# Tuning a nanobody against a Paenibacillus HEPN domain protein

A lone tyrosine stands out among the methionines, leucines and lysines of a mostly helical patch on our target, a HEPN domain-containing protein from Paenibacillus. The binder is a 122-residue nanobody, with three binding loops called CDR1, CDR2 and CDR3.

Target sequence: MVEIKERLLVLKMHEDVCYSICLYMLQCETMACEAAKAALYNLMKCDSFFVEDSHTKSILLRKESMKCALQLVKLKS

Starting nanobody: QVQLVESGGGLVQPGGSLRLSCAASGFISDILAMGWYRQAPGKQRELVARFNRGGGTNYADSVKGRFTISGDNAKNTVYLQMNSLKPEDTAVYYCNARGVDLDSPNPFYNYWGQGTQVTVSS

Modelled complex:
Amino acid sequence: MVEIKERLLVLKMHEDVCYSICLYMLQCETMACEAAKAALYNLMKCDSFFVEDSHTKSILLRKESMKCALQLVKLKS
Amino acid sequence: QVQLVESGGGLVQPGGSLRLSCAASGFISDILAMGWYRQAPGKQRELVARFNRGGGTNYADSVKGRFTISGDNAKNTVYLQMNSLKPEDTAVYYCNARGVDLDSPNPFYNYWGQGTQVTVSS
């Protein structure tokens, strides 16, 4: 089990990529920030994310970022 | 499959106005945005205006203040009001819809209409 302090450091390394994906999808900085925060929060709770290799982490990060951005779009529609 | 149907193009004098419309049909879930690109002879296709499903809009600098994009999410339709038209706006205008498939390794899709000619000439 990866400790909370280490999880926060890992997620901090991925913040810019997560935000960039959300911004690309939403074309709105405020919504992109909201979606990125949601995605990072969900990944914080995902135990398996923190033990995966770099390639798998990248896939999971992108999928969660896109999922949260799409969910936000559907809620605001 | 998503199908896009454009209308509203034509011939107009400088300073005139046109209104383009584009309706999407088919499998329209997970469309993120709809909008308009244009392509003049010998040039690359360029973004004109985009209506994001979340309500935001994007405009090319060359059309800001003159063109207005709006959307009707209930009808999956986007409209482009083009005012103060210039000869430089002459192009084929293509409707675009941007979608996403979360399970694809290439998750972003673009759907394109057939294009409608806009000609601004005295």

Every structure and outcome here is computed, with no binding measurement behind it. Numbering runs sequentially along each chain rather than following an antibody scheme. All changes are in the nanobody, and each mutant is built from and compared with the reference, the best design so far.

## p.Asp30Ser

Should we expect p.Asp30Ser to bind less well than the starting design?

Prediction: Yes, weaker binding is expected. Neither design settles into a reliable pose on the target, so contacts cannot explain the cost of removing this CDR1 charge.

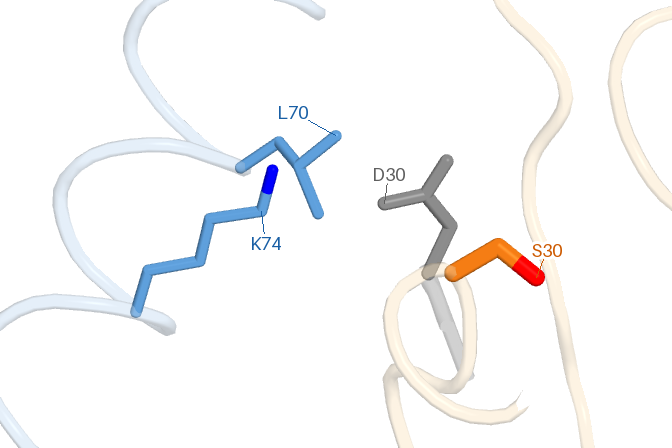
The p.Asp30Ser change, with the old side chain gray, the new one orange, and target Leu70 and Lys74 blue. Here and below, any dashes link polar atoms that lie close in one sampled model; some don't hold up in repeat predictions, and the text doesn't count them.

## p.Phe108Val

Is binding lower or higher after p.Phe108Val?

Prediction: Lower. CDR3 trades an aromatic ring for a small branched side chain, again without a trustworthy pose to interpret. The starting design remains the reference.

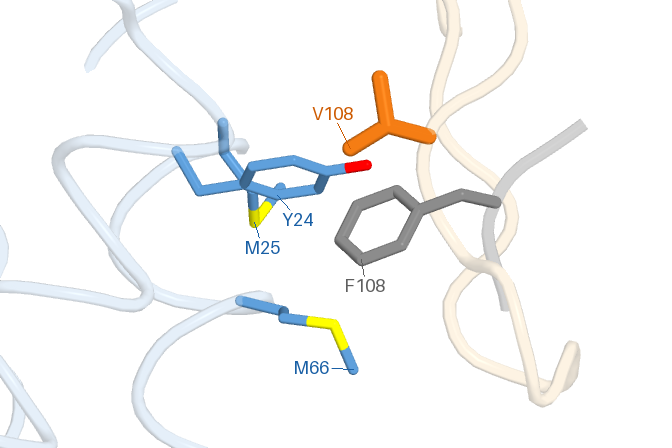
The p.Phe108Val change with target Tyr24, Met25 and Met66.

## p.Gly54Ala

If only improved binders are worth keeping, does p.Gly54Ala qualify?

Prediction: It does; computed binding rises sharply. A credible pose appears, with Ala54 in CDR2 resting against target Met31 and Val73. The added methyl group plausibly suits these nonpolar neighbors, and alanine may also steady a loop that glycine leaves flexible. This mutant becomes the reference.

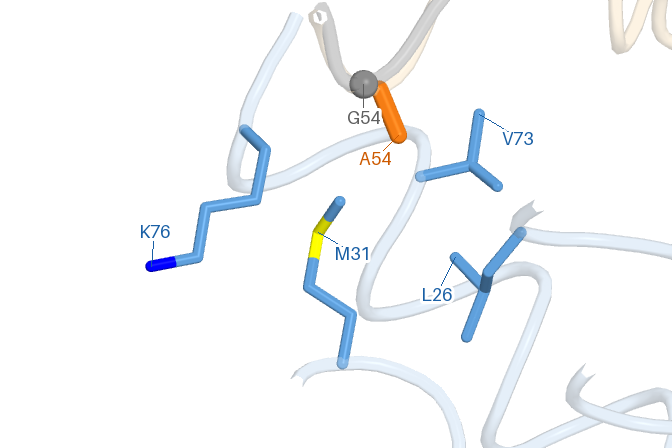
The p.Gly54Ala change with target Leu26, Met31, Val73 and Lys76.

## p.Leu102Val

Which way does affinity move with p.Leu102Val?

Prediction: Upward. In CDR3, Leu102 lies against target Met66, Lys67 and Leu70, while the shorter valine keeps only Met66 and Lys67. Losing a contact does not explain a gain, though valine, which branches close to the backbone, may fit more comfortably beside the helix. The change carries forward.

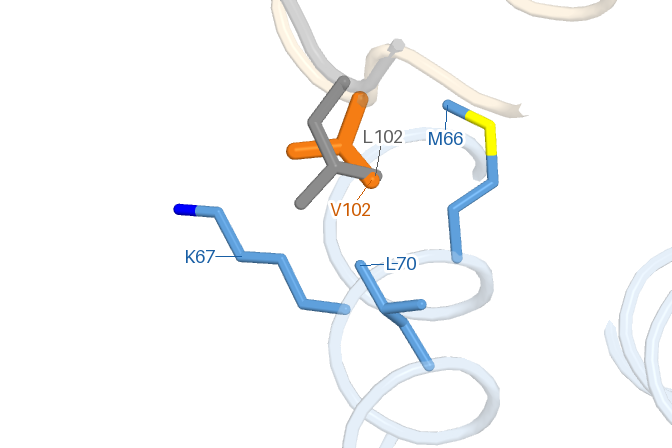
The p.Leu102Val change with target Met66, Lys67 and Leu70.

## p.Ala33Ser, p.Asn52Leu and p.Asn110Arg

Do p.Ala33Ser, p.Asn52Leu and p.Asn110Arg together mature affinity?

Prediction: Yes, modelled affinity improves. Leu52 in CDR2 meets target Gln27, as the asparagine does in the reference. Binder positions 33 (CDR1) and 110 (CDR3) make no lasting target contact before or after, and binder Arg98 loses its packing against target Tyr24. These contacts leave the gain unexplained, and no single change can take credit. All three join the reference.

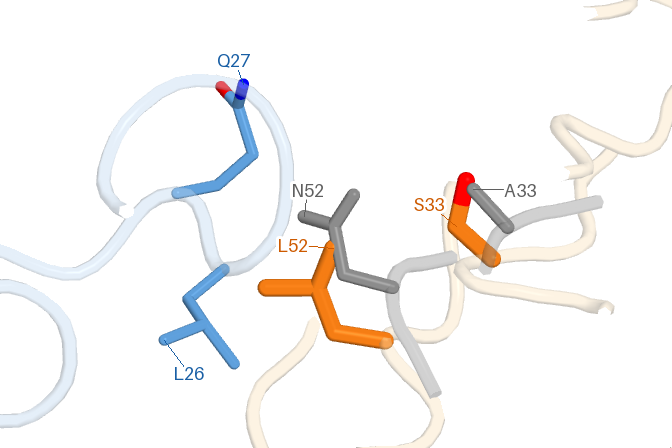
The p.Asn52Leu and p.Ala33Ser changes with target Leu26 and Gln27.

## p.Ala54Gly

Would we anticipate weaker binding from p.Ala54Gly?

Prediction: Yes, much weaker. Where alanine nestles against target Met31 and Val73, glycine only grazes them and Lys76. This reversal isolates the methyl group, suggesting that it still matters after the intervening changes. Ala54 stays.

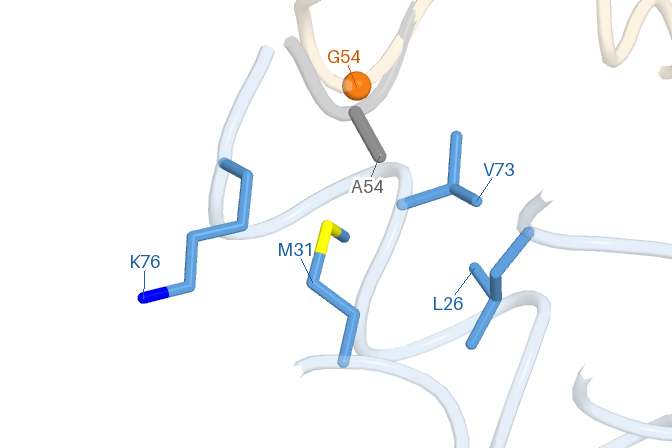
The p.Ala54Gly change with target Leu26, Met31, Val73 and Lys76.

## p.Val100Trp, p.Pro107Phe and p.Phe108Glu

Does binding end up lower or higher with p.Val100Trp, p.Pro107Phe and p.Phe108Glu?

Prediction: Far lower. In the reference CDR3, Val100 touches target Met25 and Leu70, Pro107 touches target Met66, and Phe108 touches target Tyr24, Met25 and Met66. The mutant has no dependable pose. Crowding from the larger rings or a charge on this greasy surface could be responsible, but their effects cannot be separated here.

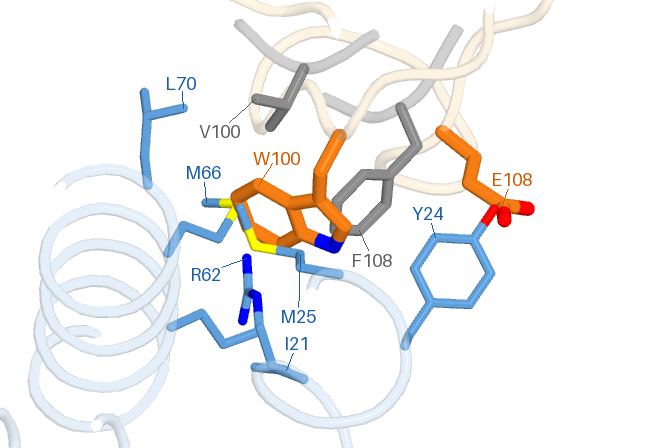
The p.Val100Trp and p.Phe108Glu changes, laid onto the reference pose, with target Tyr24, Met25, Met66 and Leu70.

## p.Arg98Thr

On a budget reserved for better binders, does p.Arg98Thr make the cut?

Prediction: No; expected binding is about level. Arg98 in CDR3 donates a hydrogen bond to the backbone of target Tyr24, whereas threonine makes no persistent contact. That bond apparently adds little, perhaps because water can replace it. The reference keeps arginine.

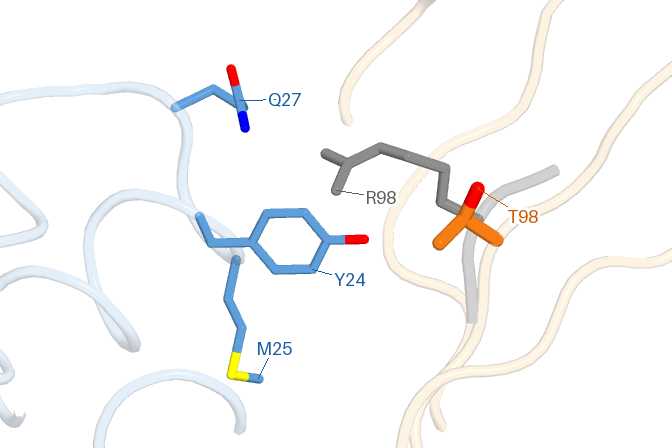
The p.Arg98Thr change with target Tyr24, Met25 and Gln27.

## p.Val100Phe

In which direction does p.Val100Phe push affinity?

Prediction: Steeply downward. Valine sits against target Met25 and Leu70, and with phenylalanine the nanobody can no longer be placed reliably. Both side chains are hydrophobic, so size or shape is the likely problem. That reading also fits the earlier mutant carrying tryptophan here.

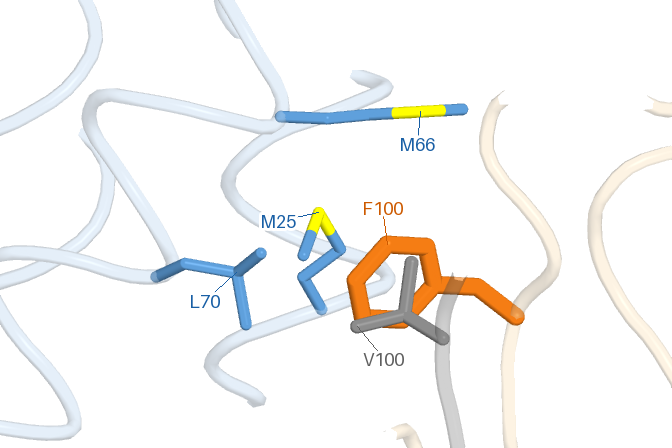
The p.Val100Phe change with target Met25, Met66 and Leu70.

## p.Phe108Val in the current reference

Would p.Phe108Val count as affinity-maturing in this background?

Prediction: No, it severely erodes computed affinity. The reference's ring lies against target Tyr24, Met25 and Met66, while the valine mutant lacks a convincing pose. Aromatic rings pair well with tyrosine and with methionine's polarizable sulfur, and valine probably cannot span the same surface.

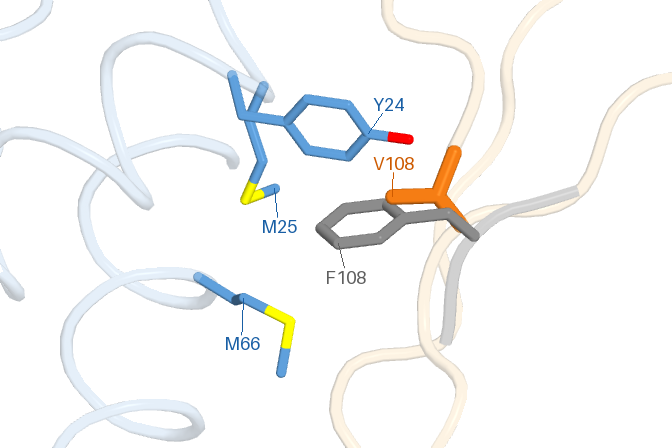
The p.Phe108Val change with target Tyr24, Met25 and Met66.

## p.Ala54Arg, p.Pro107Ile and p.Phe108Asp

Should p.Ala54Arg, p.Pro107Ile and p.Phe108Asp together be expected to weaken binding?

Prediction: Yes, greatly. No reliable pose remains. Arginine replaces the methyl facing target Met31 and Val73, isoleucine replaces the proline on target Met66, and aspartate replaces the ring beside target Tyr24. Putting charges at two largely nonpolar contacts is plausibly costly, although no one change is isolated.

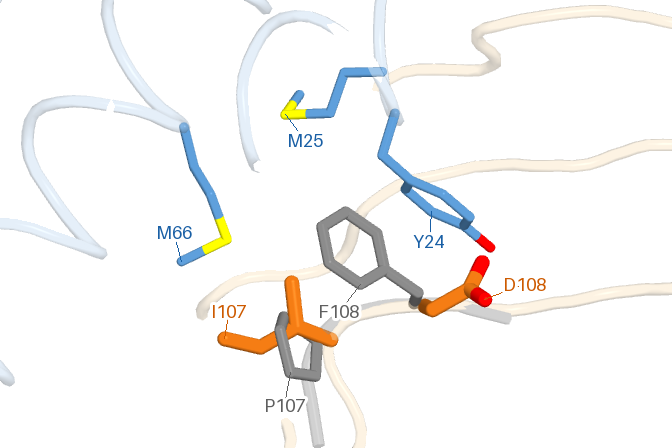
The p.Phe108Asp and p.Pro107Ile changes, laid onto the reference pose, with target Tyr24, Met25 and Met66.

## p.Ala54Gly, p.Val102Leu and p.Asn106Tyr

Is binding lower or higher after p.Ala54Gly, p.Val102Leu and p.Asn106Tyr?

Prediction: Much lower. Gly54 merely brushes target Met31, Val73 and Lys76, while Leu102 regains target Leu70. CDR3 position 106 has no stable target contact in either form, and binder Asp103 loses its salt bridge to target Lys63. Undoing two favorable changes may be enough to explain the drop, so the tyrosine's effect is unknown.

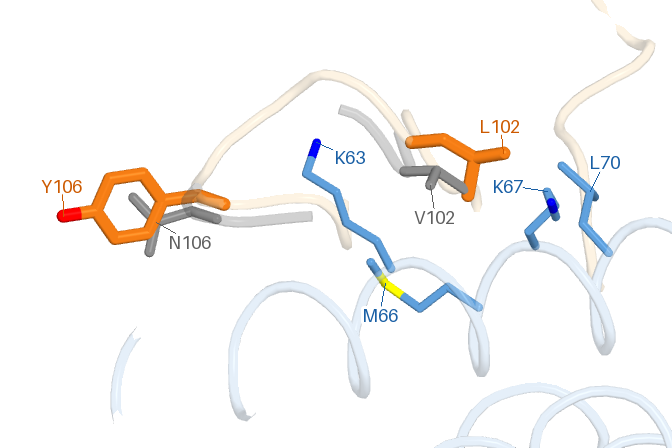
The p.Val102Leu and p.Asn106Tyr changes with target Lys63, Met66, Lys67 and Leu70.

## p.Leu32Thr

If we can afford only gains in binding, does p.Leu32Thr qualify?

Prediction: It doesn't; modelled binding falls. Leu32 in CDR1 leans on target Met25, but threonine only skims Met25, Leu70 and Val73. The hydrogen bond from binder Arg98 to target Tyr24 also disappears. Since that bond seems dispensable, poorer packing by the shorter, more polar side chain is the likelier cause.

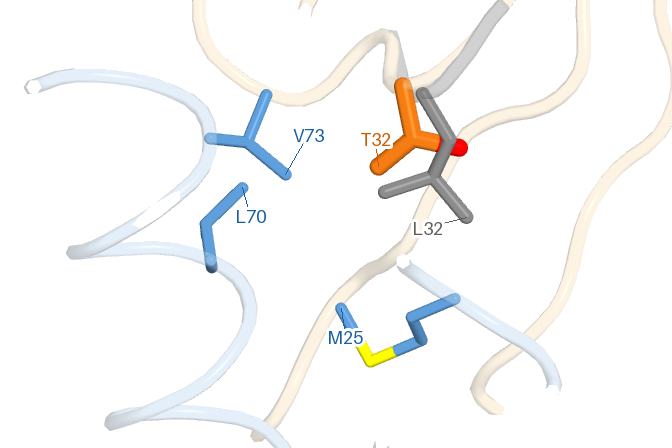
The p.Leu32Thr change with target Met25, Leu70 and Val73.

## p.Arg98Asp

Where does affinity go with p.Arg98Asp?

Prediction: Essentially nowhere. Aspartate gives up the hydrogen bond to the backbone of target Tyr24 and finds no steady replacement. Tolerance of a full charge reversal suggests that charge matters little here. The reference is unchanged.

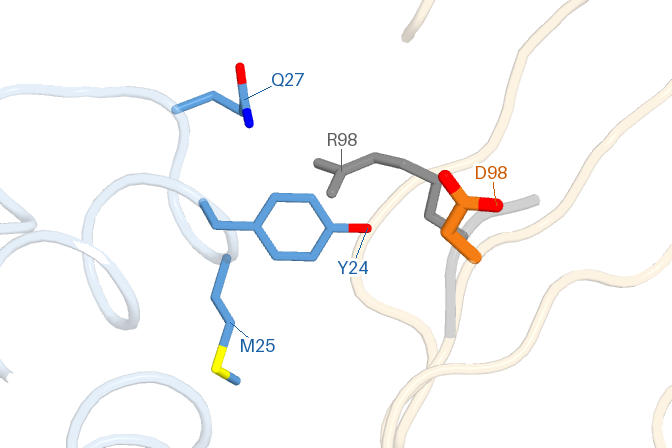
The p.Arg98Asp change with target Tyr24, Met25 and Gln27.

## p.Ala54Tyr, p.Gly55Trp and p.Asp103Gln

Do p.Ala54Tyr, p.Gly55Trp and p.Asp103Gln amount to affinity maturation?

Prediction: No, expected affinity drops heavily. In the reference, Ala54 fits against target Met31 and Val73, Gly55 lightly touches that methionine, and Asp103 in CDR3 pairs with target Lys63. The mutant has no credible pose. Two bulky rings may overcrowd CDR2, and neutral glutamine cannot form a salt bridge; either could contribute.

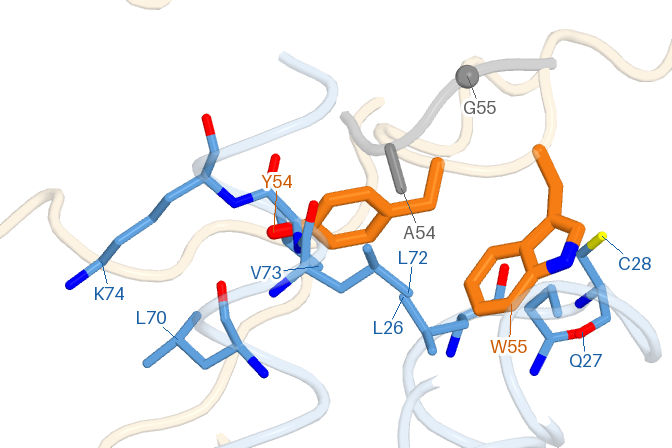
The p.Ala54Tyr and p.Gly55Trp changes, laid onto the reference pose, with target residues including Leu26, Gln27 and Val73.

## p.Arg98Lys

Would we expect p.Arg98Lys to bind less well than the reference?

Prediction: No, comparable binding is anticipated. Lysine keeps the positive charge and rests against target Tyr24 instead of hydrogen bonding to its backbone. As with threonine and aspartate, the position appears permissive, and the reference stands.

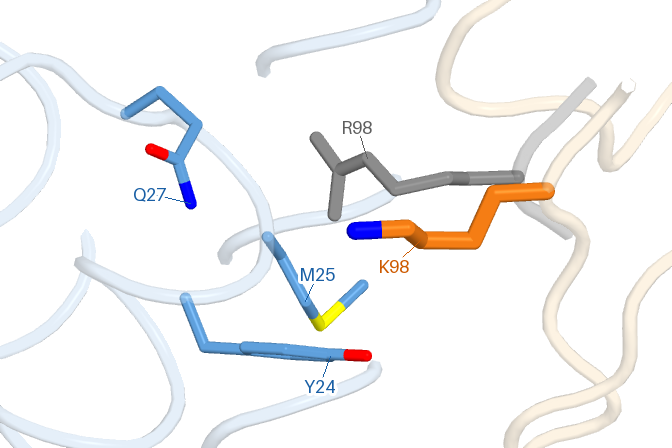
The p.Arg98Lys change with target Tyr24, Met25 and Gln27.

## The final design

The best design carries p.Ala33Ser, p.Asn52Leu, p.Gly54Ala, p.Leu102Val and p.Asn110Arg. It is predicted to bind far better than the starting nanobody, with moderate confidence in the modelled interface.

Final nanobody: QVQLVESGGGLVQPGGSLRLSCAASGFISDILSMGWYRQAPGKQRELVARFLRAGGTNYADSVKGRFTISGDNAKNTVYLQMNSLKPEDTAVYYCNARGVDVDSPNPFYRYWGQGTQVTVSS

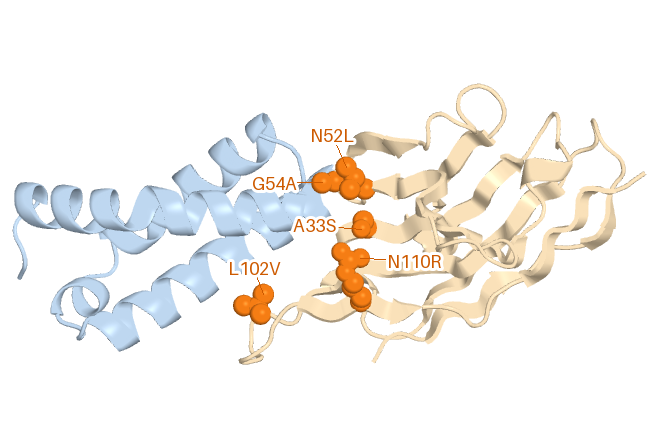
The final complex, with the target pale blue, the binder pale orange, and side chains that differ from the start as orange spheres.

## What this target wants

The predictions favor closely fitted nonpolar side chains on this methionine-rich surface. In CDR3, that means aromatic Phe108 against target Tyr24, Met25 and Met66, compact Val100 against target Met25 and Leu70, and Val102 against target Met66 and Lys67. Pro107 on target Met66 and the Asp103 salt bridge to target Lys63 also feature, though neither is tested alone.

In the other loops, they favor the small methyl of Ala54 against target Met31 and Val73, and the hydrophobic reach of Leu32 toward target Met25. Binder Leu52 and Arg53 touch target Gln27 and Val73 respectively, but their individual value is unknown. Binder position 98 tolerates every replacement tried.

The predictions argue against glycine at binder position 54, a bulky ring at 100, a short polar residue at 32, and loss of the ring at 108. Charges at 54 or 108 and large aromatics at 54 and 55 also look risky, although that evidence comes only from combined changes.